# Antibody edits against ribosomal protein uL23

The target is large ribosomal subunit protein uL23 from Onion yellows phytoplasma.

Target sequence: MNKYYDLVKAPIITELTNKLIERQNKYTFKVAKTANKVEIKKALESIFQVKVLSVNTRNVLPQFKRKGKFEGYTSGYKKAICKVAPGQKIEILANE

Starting antibody Fv, numbered sequentially along each chain: VH: EVKLEESGGGLVQPGGSMKLSCAASGFKKRNYIMDWVRQSPEKGLEWVAEILGNEHGYATNYAESVKGRFTISRDDSRSVVYLQMNNLKPEDTGIYYCTGPQDQYWGQGTTLTVSS VL: DIVLTQSPASLAVSLGQRATISCRASESLKDDDIYTLNWFQQKAGQPPKFLIYAGSFRFSGVPARFSGSGSGTDFSLIIHPVEEDDTAVYFCQQDKKEPPTFGGGTKLEIK

Predicted structure:
Amino acid sequence: MNKYYDLVKAPIITELTNKLIERQNKYTFKVAKTANKVEIKKALESIFQVKVLSVNTRNVLPQFKRKGKFEGYTSGYKKAICKVAPGQKIEILANE
Amino acid sequence: EVKLEESGGGLVQPGGSMKLSCAASGFKKRNYIMDWVRQSPEKGLEWVAEILGNEHGYATNYAESVKGRFTISRDDSRSVVYLQMNNLKPEDTGIYYCTGPQDQYWGQGTTLTVSS
Amino acid sequence: DIVLTQSPASLAVSLGQRATISCRASESLKDDDIYTLNWFQQKAGQPPKFLIYAGSFRFSGVPARFSGSGSGTDFSLIIHPVEEDDTAVYFCQQDKKEPPTFGGGTKLEIK
Repeated sequence: MNKYYDLVKAPIITELTNKLIERQNKYTFKVAKTANKVEIKKALESIFQVKVLSVNTRNVLPQFKRKGKFEGYTSGYKKAICKVAPGQKIEILANE
Repeated sequence: EVKLEESGGGLVQPGGSMKLSCAASGFKKRNYIMDWVRQSPEKGLEWVAEILGNEHGYATNYAESVKGRFTISRDDSRSVVYLQMNNLKPEDTGIYYCTGPQDQYWGQGTTLTVSS
Repeated sequence: DIVLTQSPASLAVSLGQRATISCRASESLKDDDIYTLNWFQQKAGQPPKFLIYAGSFRFSGVPARFSGSGSGTDFSLIIHPVEEDDTAVYFCQQDKKEPPTFGGGTKLEIK
């Protein structure tokens, strides 16, 4: 079992997260709800071979949604905002 | 590799105008946020202006000392960033650098001298 | 904007001695678990180059004789032992809040 990919699920890519990359070298990921900052730091450093300076986590609560005639709540998730050492990058998108 | 090269500097009288260019190459994306930073003996390094990429609507921001006089723009098809400077003052004298994300990439600079 | 005040404005140090350059911020530079204070070296005729990041970490390729320390609002760059190649102007920079701002610089001369 590859435990690091069980912790770090997917990058979160929006206009705001792209600005964080360009301005502050901060990358945003969807992570396992049970993951703590130390585990996330270790996982990112192992997966991407970069130095992670800090990790800030935030729980994203379930949201009520209506889609056509169906109603329900989205699954909540945890996101992590991770500052990477200057001069190092995490390759989020292959095409530019 | 990322390469930035400024041009367009020179001698100009107070009240005059000048346009600087920054040729950018080697970025994996064409639409990075780009900045102008200037350097003078009196004030050191000062951020001047930023221009965001296409996904941010090419939004611009300026230092208060240049607001209303300077205009930053970009042409992504040519990979060039511009700084149009109007109503120049002696305190605008300095070396102008364009910079890439997190100030990791700096050009060699182009010198502007505003002198009567 | 966060104001950074460097001292001294210039410093002359004999070869092999210790040089200490101070940077004081108008507000705390703590960002979560680190201090977002960087140091740059600028040699004559060149743009600034990264030297120290996050208060105390050396950028890739920077010799061990460069070190950074400090916390909160008070930071120092220490060069020991000073070598001839260290003749340059040194700037601190904060990247906690946009826009990044710079200290006024400290000129280091040997002798």

All structures and outcomes here are computed predictions, not measurements.

## Heavy-chain p.Gln102Asn and light-chain p.Asp32His

Heavy-chain Gln102 hydrogen-bonds to the target backbone at Ile21 and Glu22 and touches Gln24 and Asn25; light-chain Asp32 touches target Asn56. Are these edits affinity-enhancing, affinity-reducing or affinity-neutral?

Result: Predicted to be affinity-reducing, so the starting design remains the reference. The mutant cannot be placed reliably, leaving the cause unresolved.

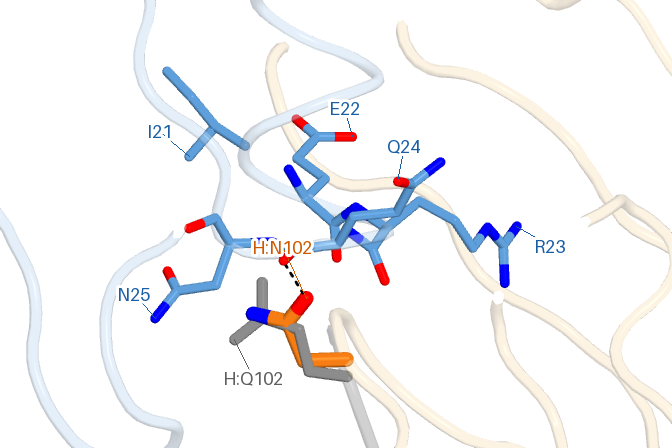
Heavy-chain p.Gln102Asn, old side chain gray and new orange, with target Ile21 through Asn25 in blue. Each close-up shows one of several predicted models, with close polar atoms joined by dashes; some don't hold up in repeat predictions, and the text doesn't count them.

## Heavy-chain p.Lys28Thr and p.Pro101Asn

Heavy-chain Lys28 forms a salt bridge with target Glu91, and heavy-chain Pro101 rests against target Glu22. Is replacing both a good or bad idea?

Result: A bad idea; predicted binding drops, and the reference stays. Losing charge pairing or proline's rigidity could matter, but the pose is too uncertain to tell.

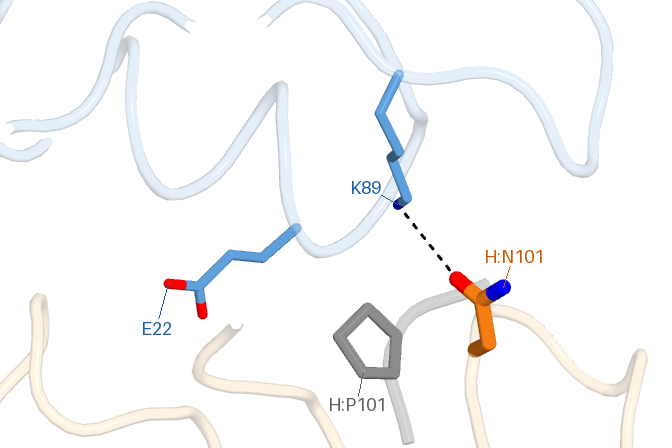
Heavy-chain p.Pro101Asn with target Glu22 and Lys89.

## Heavy-chain p.Gly53Ser and p.His56Asn

Heavy-chain Gly53 has no consistent target contact, while heavy-chain His56 touches target Glu15 and Lys19. What are these edits likely to do to binding?

Result: They are predicted to enhance it, and this mutant becomes the reference. Both new residues hydrogen-bond to target Glu22; the asparagine also bonds to target Asn18's backbone and contacts Lys19. Elsewhere, heavy-chain Tyr32 trades target Glu22 for a hydrogen bond to Lys89. Small hydrogen-bond donors plausibly suit the glutamate's carboxylate, though neither edit can be credited alone.

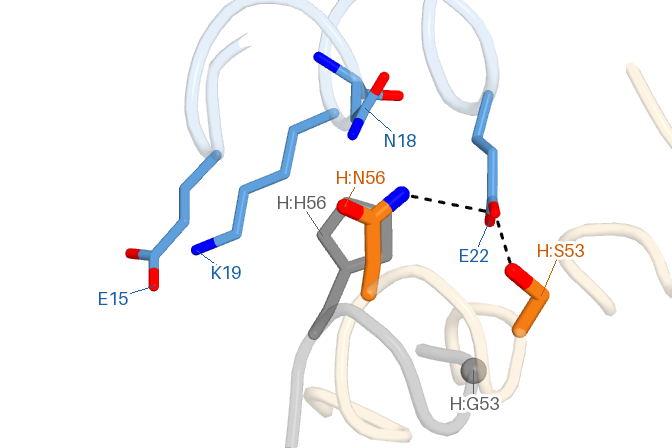
Heavy-chain p.Gly53Ser and p.His56Asn, old binder overlaid on the new pose, with target Glu15, Asn18, Lys19 and Glu22.

## Heavy-chain p.Ile33Leu and light-chain p.Phe57His

Heavy-chain Ile33 lies against target Glu22 and Arg23, and light-chain Phe57 against target Lys51 and Leu53. Are these edits bad news for binding?

Result: No, the prediction is good news, and both enter the reference. The leucine keeps both partners, while the histidine keeps only target Leu53. These contacts do not explain the gain.

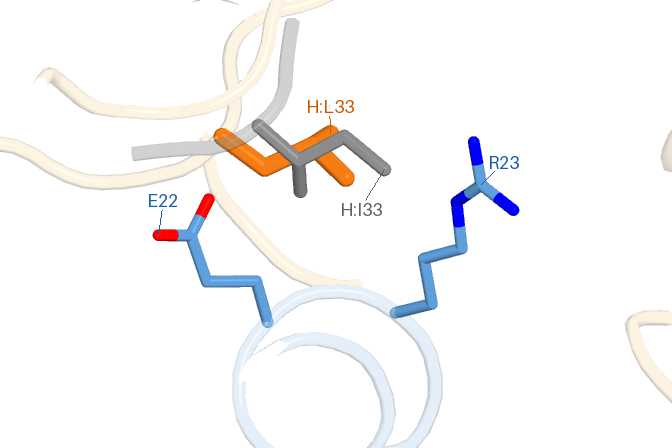
Heavy-chain p.Ile33Leu with target Glu22 and Arg23.

## Light-chain p.Asp32Gly and p.Gly55Ala

Light-chain Asp32 now forms a salt bridge with target Lys26 and hydrogen-bonds to target Asn56; light-chain Gly55 has no lasting partner. Do these edits reduce binding?

Result: No, predicted binding holds, and the reference stays. The new glycine only grazes target Asn56, and the alanine gains no contact. Neighbouring light-chain Asp31 may suffice to pair with target Lys26.

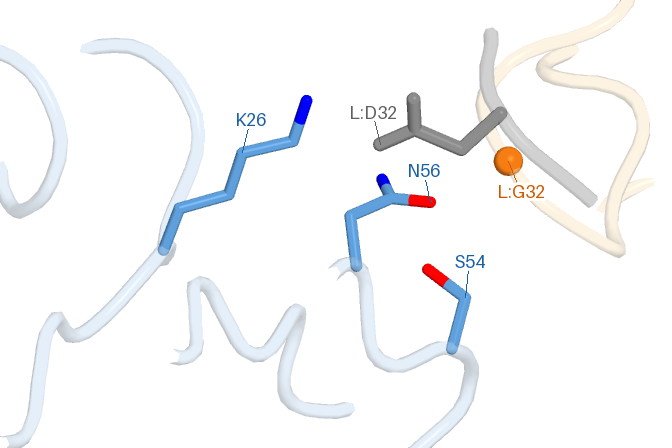
Light-chain p.Asp32Gly with target Lys26, Ser54 and Asn56.

## Light-chain p.Glu98Asp

In this reference, light-chain Glu98 only brushes target Arg23. Does shortening it make the antibody less effective at binding?

Result: No, it is modelled as about equally effective, and the edit is not kept. Aspartate forms a salt bridge with target Arg23, but either acid probably supplies the complementary charge.

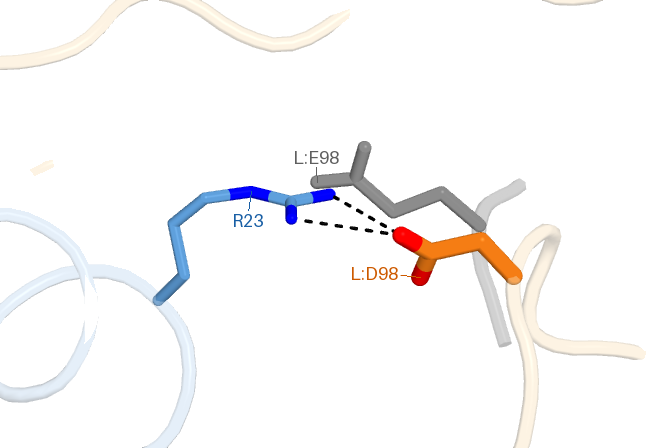
Light-chain p.Glu98Asp with target Arg23.

## Heavy-chain p.Gln104Thr

Heavy-chain Gln104 hydrogen-bonds to target Gly87's backbone. Is threonine here affinity-enhancing, affinity-reducing or affinity-neutral?

Result: Predicted to be affinity-enhancing, making this mutant the reference. Threonine settles against target Pro86, while heavy-chain Gln102 takes over the bond to target Gly87. The shorter, branched side chain seems to add packing without leaving that backbone unpaired.

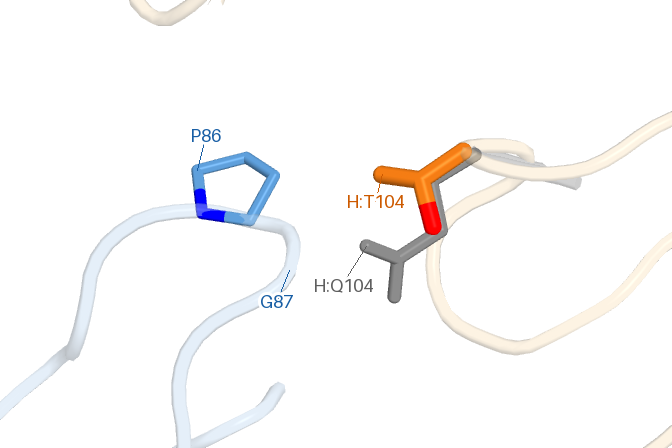
Heavy-chain p.Gln104Thr with target Pro86 and Gly87.

## Light-chain p.Ile34Val

Light-chain Ile34 sits against target Leu53 and Lys83. Is trimming it a good or bad idea?

Result: Neither, really; predicted binding holds steady, and the reference stays. Valine reaches both partners, suggesting that isoleucine's extra carbon adds little.

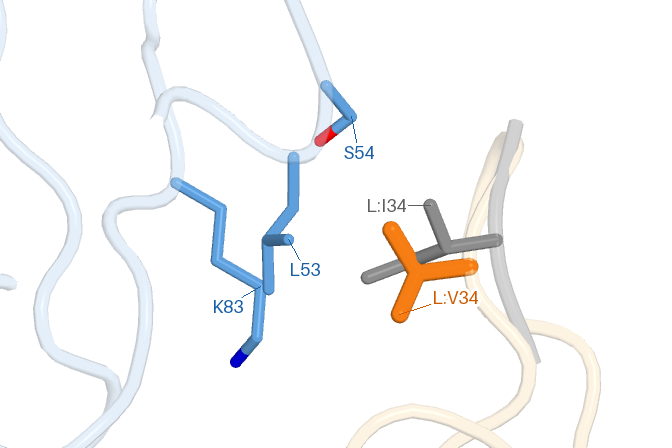
Light-chain p.Ile34Val with target Leu53, Ser54 and Lys83.

## Heavy-chain p.Asp103Leu and light-chain p.Glu98Asp

Heavy-chain Asp103 lacks a regular target partner, while light-chain Glu98 now forms a salt bridge with target Arg23. What are these edits likely to do?

Result: Next to nothing for predicted binding, and neither is kept. Leucine finds no partner either and aspartate preserves the bridge, which probably explains the tie.

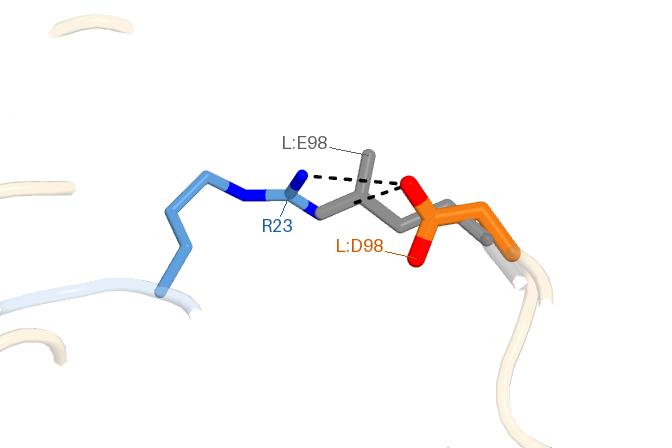
Light-chain p.Glu98Asp with target Arg23.

## Light-chain p.Tyr53Ile

Light-chain Tyr53, a framework residue, covers target Leu53, Ala85 and Pro86. Is isoleucine here bad news for binding?

Result: Yes, very bad news: predicted binding falls sharply, and the reference stays. Of those three partners, isoleucine retains only Pro86. The broad aromatic ring apparently spans this nonpolar patch as a branched aliphatic side chain cannot.

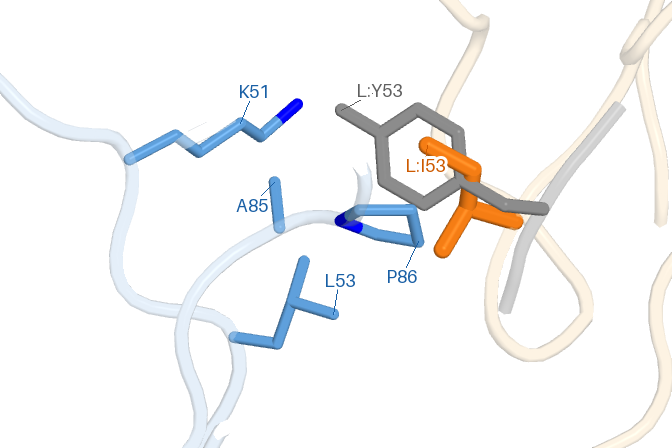
Light-chain p.Tyr53Ile with target Lys51, Leu53, Ala85 and Pro86.

## Light-chain p.Tyr53Val

Valine replaces the same tyrosine over target Leu53, Ala85 and Pro86. Does this reduce binding?

Result: Yes, it reduces predicted binding, so tyrosine stays. Valine also reaches only target Pro86, again implicating lost coverage. The contacts do not explain why isoleucine suffers more.

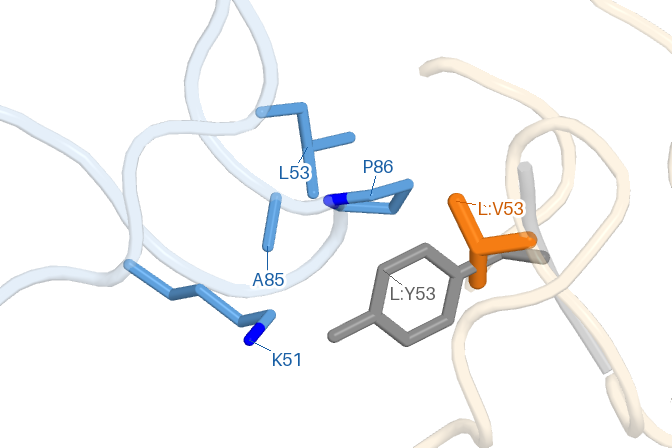
Light-chain p.Tyr53Val with target Lys51, Leu53, Ala85 and Pro86.

## Light-chain p.Glu98Asp

This edit returns alone, now that the reference carries heavy-chain Thr104 and light-chain Glu98 pairs with target Arg23. Does it render binding less effective?

Result: No, binding is computed to be about equally effective, and the reference stays. The salt bridge survives, suggesting that charge matters more here than length.

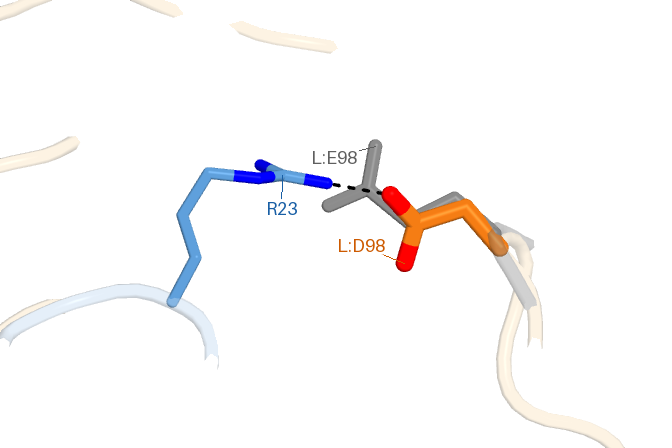
Light-chain p.Glu98Asp with target Arg23.

## Light-chain p.Ile34Val and p.Glu98Asp

Light-chain Ile34 touches target Leu53 and Lys83, and light-chain Glu98 pairs with target Arg23. Is shortening both affinity-enhancing, affinity-reducing or affinity-neutral?

Result: Predicted to be affinity-neutral, so neither edit is kept. The salt bridge persists, and valine retains target Leu53 but loses Lys83, apparently a dispensable contact.

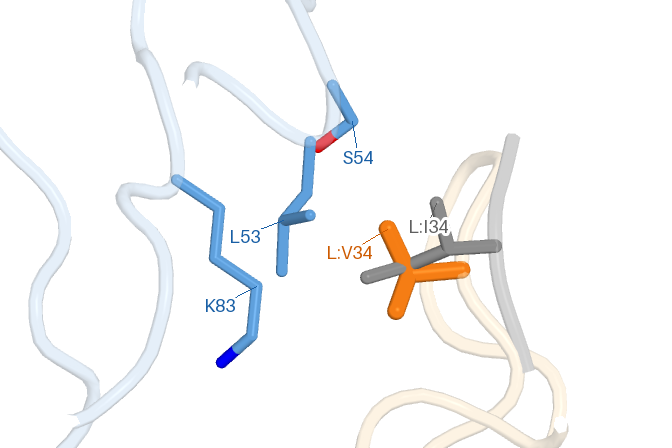
Light-chain p.Ile34Val with target Leu53, Ser54 and Lys83.

## Heavy-chain p.Glu55Arg

Heavy-chain Glu55 skims target Asn18, Glu22 and Leu93. Is reversing its charge a good or bad idea?

Result: Neither; modelled binding holds steady, and the reference stays. Arginine leans on target Asn18 and Leu93 without forming a salt bridge, perhaps why charge matters little.

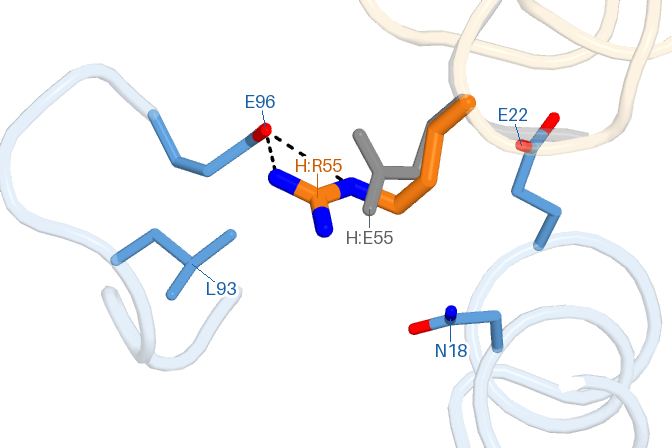
Heavy-chain p.Glu55Arg with target Asn18, Glu22, Leu93 and Glu96.

## Heavy-chain p.Asn31Lys

Heavy-chain Asn31 makes no sustained target contact. What is lysine here likely to do?

Result: Essentially nothing for predicted binding, and it is not kept. Lysine just reaches target Glu22 and Ala94, probably too lightly to matter.

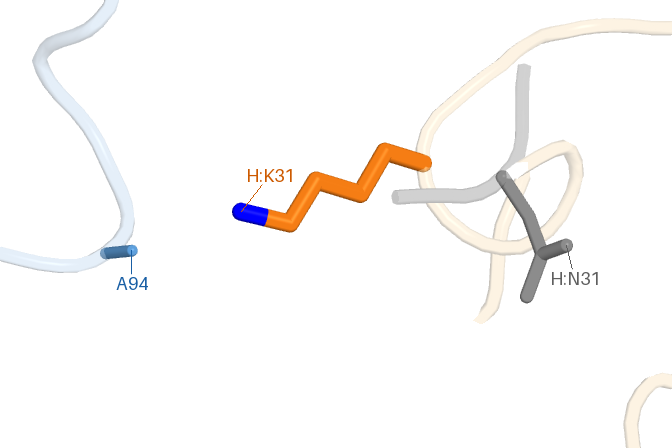
Heavy-chain p.Asn31Lys with target Ala94.

## The edits carried forward

The best design carries heavy-chain p.Ile33Leu, p.Gly53Ser, p.His56Asn and p.Gln104Thr, plus light-chain p.Phe57His. It is predicted to bind far better than the start, with moderate confidence in its modelled interface.

Final sequence: VH: EVKLEESGGGLVQPGGSMKLSCAASGFKKRNYLMDWVRQSPEKGLEWVAEILSNENGYATNYAESVKGRFTISRDDSRSVVYLQMNNLKPEDTGIYYCTGPQDTYWGQGTTLTVSS VL: DIVLTQSPASLAVSLGQRATISCRASESLKDDDIYTLNWFQQKAGQPPKFLIYAGSHRFSGVPARFSGSGSGTDFSLIIHPVEEDDTAVYFCQQDKKEPPTFGGGTKLEIK

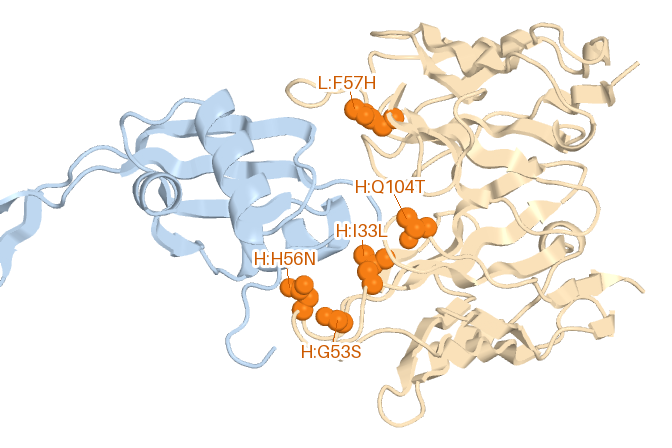
The final complex, target pale blue and binder pale orange, with changed side chains as orange spheres.

## What this target wants

The predictions favor small hydrogen-bond donors, heavy-chain Ser53 and Asn56 together, facing target Glu22. Acidic heavy-chain Glu50 and either acid at light-chain position 98 complement target Arg23. Around target Pro86, the models favor light-chain Tyr53's broad ring and compact heavy-chain Thr104. Heavy-chain Leu33 and light-chain His57 are supported only as a pair.

Above all, the predictions argue against replacing light-chain Tyr53 with smaller branched side chains. They also suggest caution at heavy-chain Lys28, Pro101 and Gln102, although those losses come from paired edits. Adding positive charge at heavy-chain position 31 or 55 brings no predicted gain.